# Side-chain replacements in a minibinder for 3-deoxy-manno-octulosonate cytidylyltransferase

A methionine, flexible and hydrophobic among charged neighbours, marks this site on 3-deoxy-manno-octulosonate cytidylyltransferase from Bacteroidota.

Target sequence: MSKQNRYLVILPARMGAQRLPGKPLRLLGGVPIIRRTYSGVKDLFEKVFVATDSEEIIAECESQKIPCIRTGSHHVNGTTRTLEAFMSLDLEVDYIINVQGDEAFISKEILQPLLDLLEEKQPEAATIQAPLTSQSSESNVYVVTDNDRRALYFSRSPIPAARNGQPQRYQHVGVYAFKPKALKSYCAMSPTPLEQHEMLEQLRWLENGKSWAIATAPNKPLSIDTTEDLKAAGELLTKQD

Starting minibinder, 66 residues: MEDYLVLFLIIARNYAPDNPHIRRLIKAVLEGDEEEFKRVYESMSEEEKEKVREIYEKAKEIVKNR

A model of the two together, with the target as the first chain:
């Protein structure tokens, strides 16, 4: 059975208030960010859907023949939007993979380690880390793991501490994979105290005694969070021709 | 837990996360306590009851239409 048949990729997207209004439809090198995100995943997977409440995003998807599912406007995060989309599809899959619709630079190089981890360990839930380098100015979520590639903690503070030498630190890459039952359990959980203090949704899973399996990607995809980021990314793409 | 109840929790949390009646309904669903759910629901205003029914029907429709 093909690995592509066992996975469902959902790209949750909304036009709601953010630091970059209407981000999924903002143009990056002349192409809406949502189209770049779709292009970064479509060749790895047979089942890829955008999930949104936005008529404008739906129209863009329809014009480009990108599969799209209308979801409710009540979702405050992409994970619950992903669950609604999955529930509306009536598919039997081993994993649901949540890639936010604004990941313009998502790629096979980032995703393949996750897929390898899923095949090897078949975890209930998994996400991705990447090494933090001295050139990375974007990292604001750190990950530490145990000897079996399970998350010990996530924090916006640098961990581990550098009391004895300079540790290799890792940053979180916000791509998640869930078995269907795990996704339902995750979405049923209420926000938890550490999650609220850190403003990191994934901590509710740890705080309820569950485990995150952690894949290691070679790098974190470039993030676009501001108008300045968008301009800089666009200029970089123009230099590549 | 049934799929429509998971959706009910999601929609209800977003509707009124600080409402004491909604918090109690959510807790009742999480604990499988149907009697507490009924008690809280029956104590709500008619306006609140109408909203809870709307949320419940929405959750079931999403599951039914797949």
């Amino acid at each position: 059975m093909s690995k592509q048949n066992r996975y469902l990729v959902i790209l949750p997207a909304r036009m709601g208030a953010q630091r970059l209004p209407g981000k999924p439809l903002r143009l990056l090198g002349g192409v809406p960010i949502i189209r770049r995100t779709y292009s970064g995943v479509k060749d790895l997977f047979e089942k890829v859907f955008v999930a949104t409440d936005s008529e404008e995003i739906i129209a863009e998807c329809e014009s480009q023949k990108i599969p799209c599912i209308r979801t409710g406007s009540h979702h405050v995060n992409g994970t619950t939007r992903t669950l609604e989309a999955f529930m509306s599809l009536d598919l039997e899959v081993d994993y649901i993979i949540n890639v936010q619709g604004d990941e313009a630079f998502i790629s096979k190089e980032i995703l393949q380690p996750l897929l390898d981890l899923l095949e090897e360990k078949q975890p209930e839930a998994a996400t991705i880390q990447a090494p933090l380098t001295s050139q990375s100015s974007e990292s604001n979520v750190y990950v530490v793991t145990d000897n079996d590639r399970r998350a010990l903690y996530f924090s916006r503070s640098p961990i581990p501490a550098a009391r004895n030498g300079q540790p290799q630190r890792y940053q979180h890459v916000g791509v998640y994979a869930f078995k269907p039952k795990a996704l339902k359990s995750y979405c049923a959980m209420s926000p938890t105290p550490l999650e609220q203090h850190e403003m990191l949704e994934q901590l509710r899973w740890l705080e309820n005694g569950k485990s995150w399996a952690i894949a290691t990607a070679p790098n974190k995809p470039l993030s676009i969070d501001t108008t300045e980021d968008l301009k800089a990314a666009g200029e970089l793409l123009t230099k590549q021709d | 837990m049934e799929d429509y109840l998971v959706l009910f929790l999601i929609i209800a949390r977003n509707y009124a996360p600080d409402n004491p009646h909604i918090r109690r309904l959510i807790k009742a669903v999480l604990e499988g306590d149907e009697e507490e759910f009924k008690r809280v629901y029956e104590s709500m205003s008619e306006e609140e009851k109408e909203k809870v029914r709307e949320i419940y029907e929405k959750a079931k429709e999403i599951v039914k239409n797949r």

That methionine is the target's Met87, and the binder faces the surrounding surface with helices 1 and 4. Below, residues numbered up to 66 belong to the binder, and higher numbers to the target. Each step modifies the reference, meaning the best design so far. All structures and binding effects are computed predictions, not measurements.

## Step 1: R66L

Q: What happens when leucine replaces the binder's terminal arginine?

A: The predicted effect is negative, and the start remains the reference. Arg66 lies against the target's Met87, Ser88 and Asp90. With leucine, the binder cannot be placed reliably; a hydrophobic residue may be a poor neighbour for the acidic Asp90.

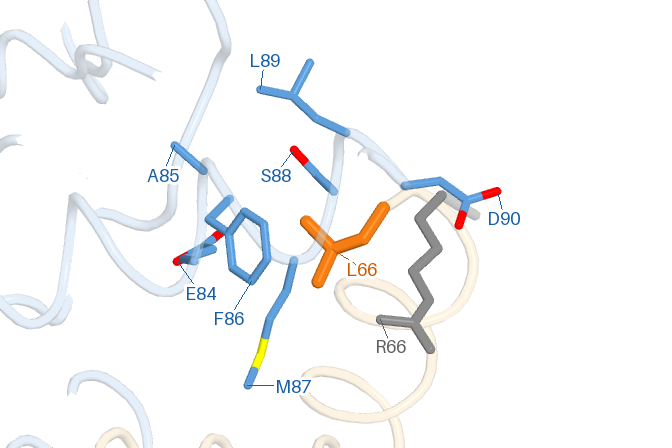
R66L laid onto the reference pose, with the old side chain gray, the new one orange and target residues, including Met87, Ser88 and Asp90, blue. Only one of the repeated predictions is pictured each time, with dashes for its possible hydrogen bonds; only those that persist from model to model count as bonds in the text.

## Step 2: K58Y

Q: How does tyrosine compare with Lys58 on helix 4?

A: It brings a large predicted gain and becomes part of the reference. Lys58 has no stable partner, whereas Tyr58 rests on the target's Glu84 and hydrogen-bonds to both that residue and the Gly72 backbone. The rigid ring probably supplies packing while positioning its hydroxyl. Elsewhere, contacts shift: for example, Met87 gains the binder's Val6 as a partner and loses Arg66.

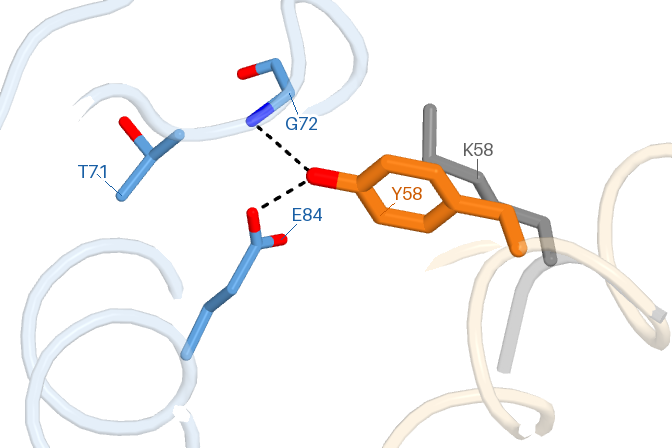
K58Y beside target Thr71, Gly72 and Glu84.

## Step 3: R13H

Q: What does histidine do in place of Arg13 on helix 1?

A: The modelled interaction gets much weaker, so Arg13 stays. Despite the like charge of the target's Arg204 nearby, arginine hydrogen-bonds to the backbone of Cys187, Ala188 and Met189. The variant has no dependable pose; histidine is plausibly too short to make those bonds.

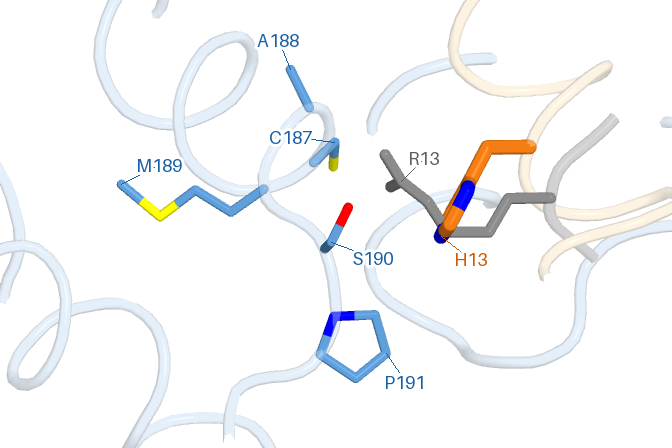
R13H near target Cys187, Ala188 and Met189.

## Step 4: R13L

Q: What about leucine at position 13?

A: A large predicted loss leaves the reference unchanged. The variant's placement is uncertain, but a leucine side chain cannot donate the hydrogen bonds that arginine gives to the target backbone.

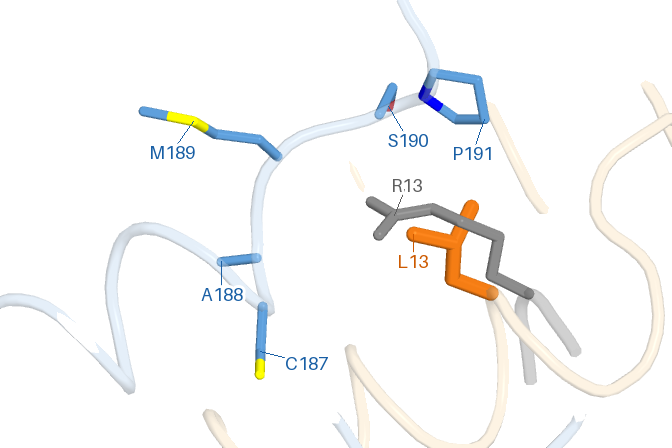
R13L alongside target Cys187 through Pro191.

## Step 5: D3E+L9A

Q: What follows from lengthening Asp3 to glutamate and trimming Leu9 to alanine?

A: The predicted effect is strongly negative, and neither replacement is kept. On the reference's helix 1, Asp3 touches Met87 and forms a salt bridge with Lys184, while Leu9 covers Ala188. Altered bridge geometry or lost packing could be responsible, but the pair yields no trustworthy structure.

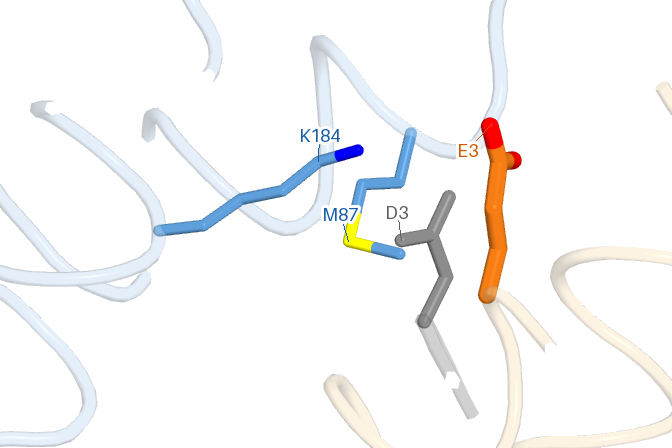
D3E with target Met87 and Lys184.

## Step 6: R13W

Q: How does tryptophan fare in place of Arg13?

A: Predicted binding falls sharply, and arginine is retained. No clear pose emerges. The bulky ring, with its single donor, probably cannot reproduce arginine's bonds along the target backbone.

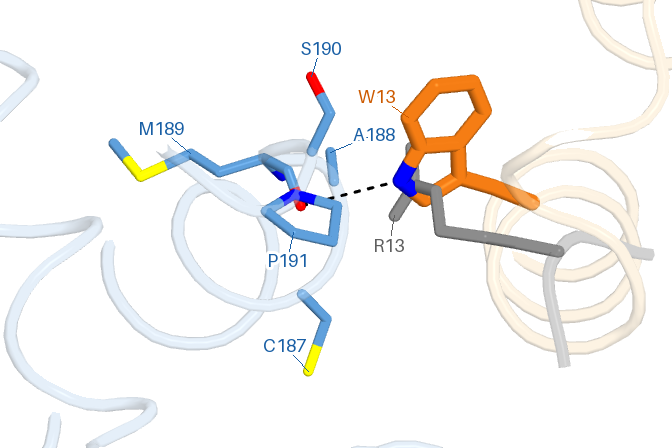
R13W next to target Cys187 through Pro191.

## Step 7: Y58N

Q: What is the effect of exchanging Tyr58 for asparagine?

A: It is a large predicted loss, so Tyr58 remains. The complex is poorly defined. Asparagine can form hydrogen bonds, but likely lacks the reach and surface to engage Gly72 and Glu84 as tyrosine does.

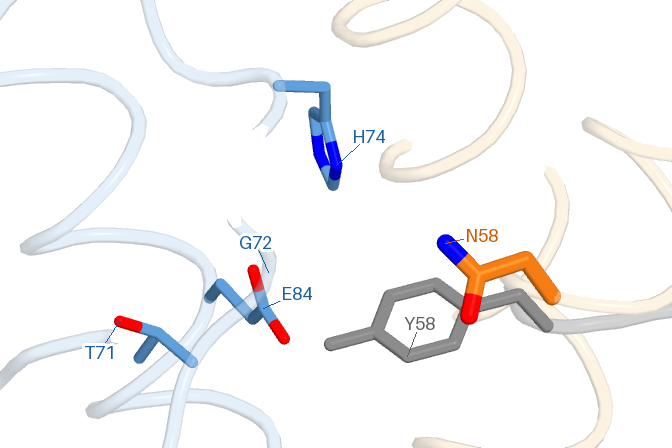
Y58N among target Gly72, His74 and Glu84.

## Step 8: R66W

Q: What happens with tryptophan at the binder's last position?

A: The modelled interaction weakens greatly, and Arg66 stays. In this reference it leans on the target's Asp90. Tryptophan gives no reliable arrangement and, like leucine, removes a positive charge that may suit that acidic spot.

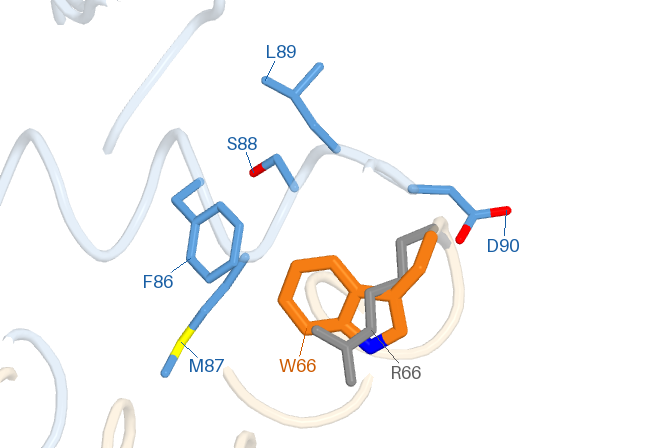
R66W by target Met87, Ser88 and Asp90.

## Step 9: D3A

Q: How does the design respond when Asp3 alone becomes alanine?

A: The predicted effect is strongly negative; the reference holds. Alanine cannot form the salt bridge to the target's Lys184, a likely cause, although the variant's position on the target is unresolved.

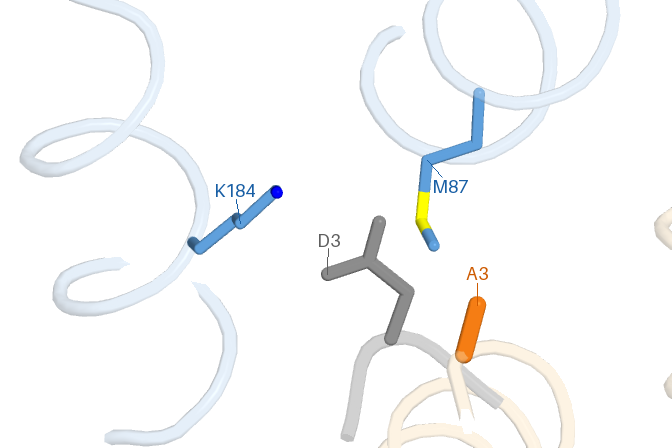
D3A beside target Met87 and Lys184.

## Step 10: D3E+L7V

Q: What comes of pairing glutamate at position 3 with valine at position 7?

A: The pair produces a large predicted loss and is dropped. Leu7 lies across the target's Glu84 and Met87, which the shorter valine may not reach. No credible pose is available, and because D3E again has a companion, its own effect is unknown.

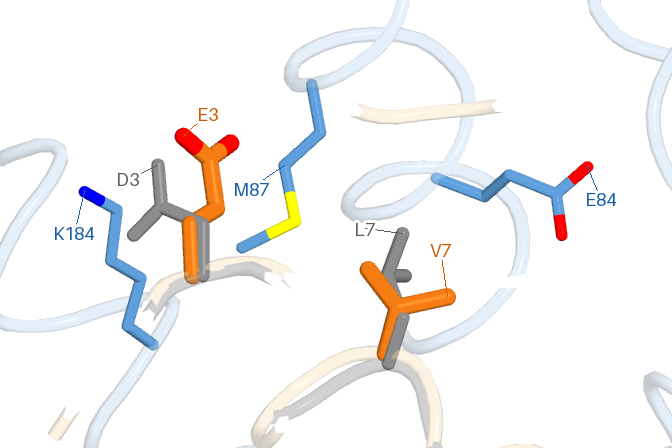
D3E+L7V laid onto the reference pose, with target Glu84, Met87 and Lys184.

## Step 11: I11G+N14E

Q: What if Ile11 becomes glycine and Asn14 becomes glutamate, both on helix 1?

A: The modelled interaction gets much stronger, making this the reference. Ile11 presses against the target's His74, which Gly11 only grazes. Asn14 contacts Val76 and hydrogen-bonds to Thr80, whereas Glu14 lies against His74 and Val76.

Tyr58 now meets His74 too, Val6 leaves Met87, and Arg13 loses both its Met189 bond and its closeness to Arg204. Removing bulk may let the binder settle around His74, but neither replacement can take the credit alone.

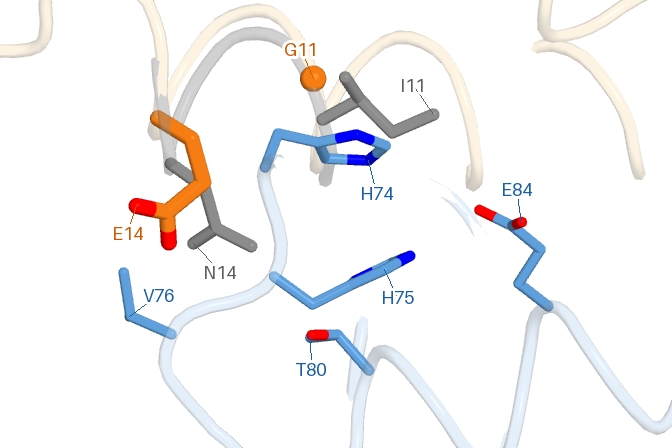
I11G+N14E with target His74, Val76 and Thr80.

## Step 12: E14S

Q: How does serine compare with Glu14?

A: The result is a predicted gain, and Ser14 is carried forward. It keeps contact with the target's His74 and adds a hydrogen bond to its backbone, as Asn14 has in the starting design. A small hydroxyl-bearing side chain seems to fit this loop better than a long carboxylate.

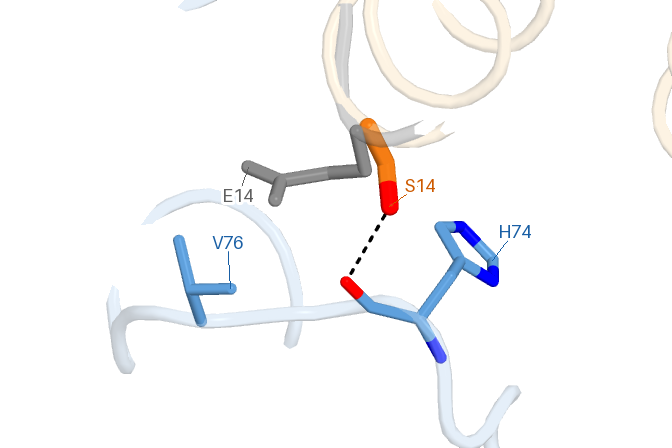
E14S near target His74 and Val76.

## Step 13: L30M

Q: What does methionine do in place of Leu30 on helix 2?

A: Predicted binding is essentially unchanged, so Leu30 stays. Leucine only brushes the target's Ala188 and Ser190. Methionine sits more fully against Ala188, but the added contact brings no evident benefit.

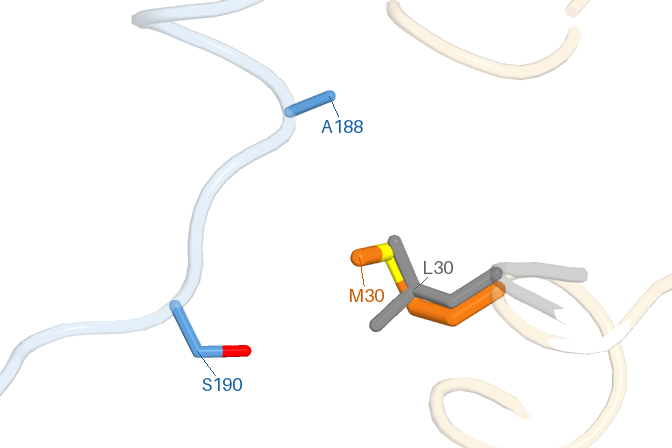
L30M beside target Ala188 and Ser190.

## Step 14: D3F+L30V

Q: What results from phenylalanine at position 3 together with valine at position 30?

A: There is a large predicted loss, and both are discarded. Phenylalanine cannot form Asp3's salt bridge with Lys184, while valine shortens a residue with only marginal contact. The first seems the likelier cause, though the variant has no settled pose and the effects are not separated.

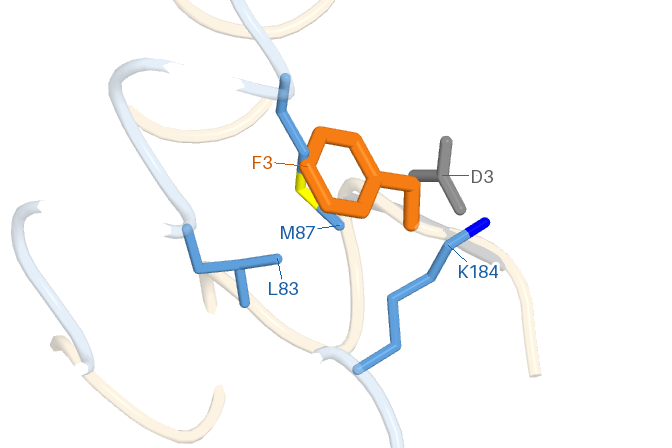
D3F laid onto the reference pose, with target Leu83, Met87 and Lys184.

## Step 15: R13L

Q: How does leucine at position 13 behave now that Gly11 and Ser14 are present?

A: The predicted effect is again strongly negative, and Arg13 is kept. Arginine hydrogen-bonds to the target's Ser190 and the backbone of Cys187 and Ala188; leucine merely rests against Ser190. Packing also shifts around the binder's Asp3, Val6 and Ile10, but the missing bonds are the simplest explanation.

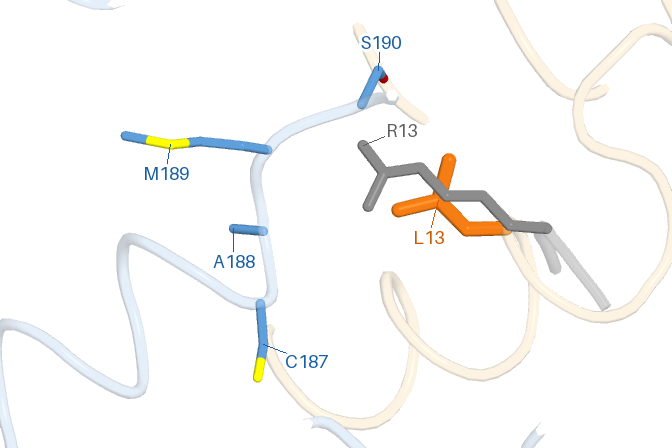
R13L with target Cys187, Ala188 and Ser190.

## Step 16: D3K

Q: What happens when lysine reverses the charge at position 3?

A: The modelled interaction becomes far weaker, so Asp3 remains. Its salt bridge and packing with the target's Lys184 disappear, and Lys3 scarcely reaches Met87. Together with D3A, this suggests that the negative charge matters.

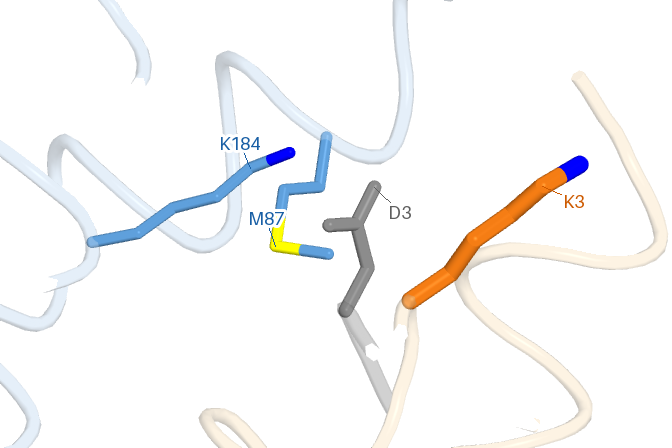
D3K near target Met87 and Lys184.

## Step 17: I10M+R66E

Q: What is the effect of methionine for Ile10 combined with glutamate for Arg66?

A: A large predicted loss follows, and the reference stands. Met10 keeps isoleucine's contact with Thr80 and also reaches Leu83 and Cys187, while Glu66 loses the contact with Asp90. Repulsion from Asp90 would fit the other results at position 66, but crowding by methionine cannot be excluded.

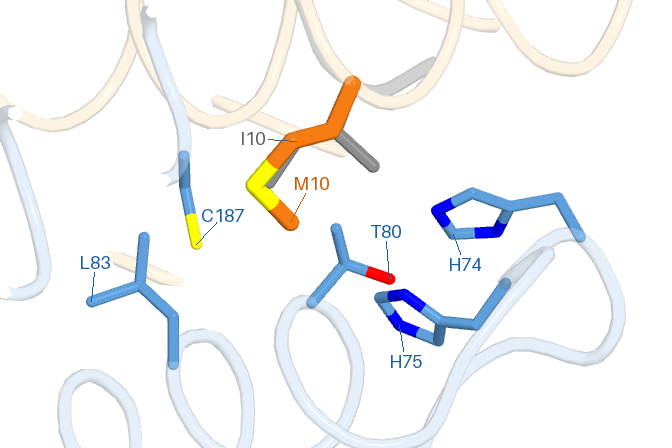
I10M among target Thr80, Leu83 and Cys187.

## Step 18: P20E+K64E

Q: What do glutamates do in place of Pro20 on helix 2 and Lys64 on helix 4?

A: The predicted effect is about neutral, and neither is adopted. Neither position holds a lasting target contact before or after, which probably explains the tolerance. Elsewhere, Arg66 picks up Ser88 and Asp3 loses its packing against Lys184.

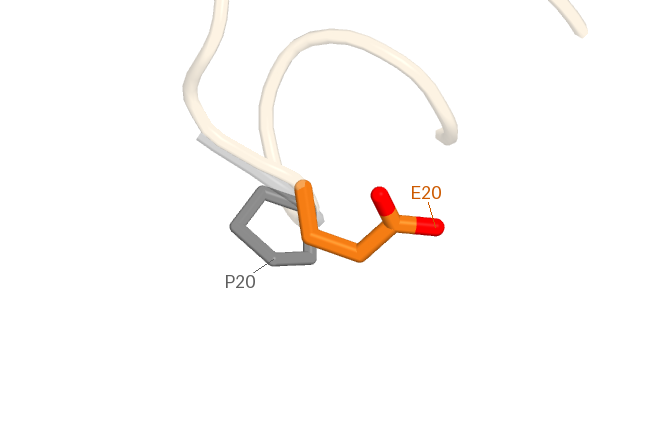
P20E, with no target residue close enough to be drawn.

## What this target wants from a binder

The best design overall comes from step 12 and carries I11G+N14S+K58Y, a large predicted gain over the start.

Final sequence: MEDYLVLFLIGARSYAPDNPHIRRLIKAVLEGDEEEFKRVYESMSEEEKEKVREIYEYAKEIVKNR

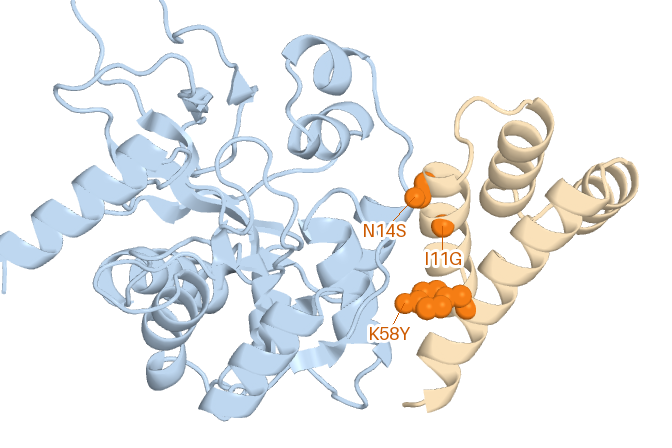
The whole final complex, with the target pale blue, the binder pale orange and side chains that differ from the start as orange spheres.

The predictions favor three polar anchors on the binder: aspartate at position 3 for the target's Lys184, arginine at 13 for Ser190 and the backbone of Cys187 and Ala188, and tyrosine at 58 for Gly72, His74 and Glu84. Beside His74 they favor glycine at 11, tested only alongside a change at 14, and a small hydrogen-bonding serine at 14. Arginine is preferred at 66, next to Asp90.

Between these points, the binder's Val6, Leu7, Leu9, Ile10 and Ile62 supply hydrophobic packing against the target helices that carry Met87 and Ala188, though their individual contributions are not isolated.

The predictions disfavor neutral or positive residues at 3, rings or leucine at 13, lysine or asparagine at 58, and hydrophobic residues at 66. Extra packing at 30 and glutamates away from the interface make little difference to modelled binding.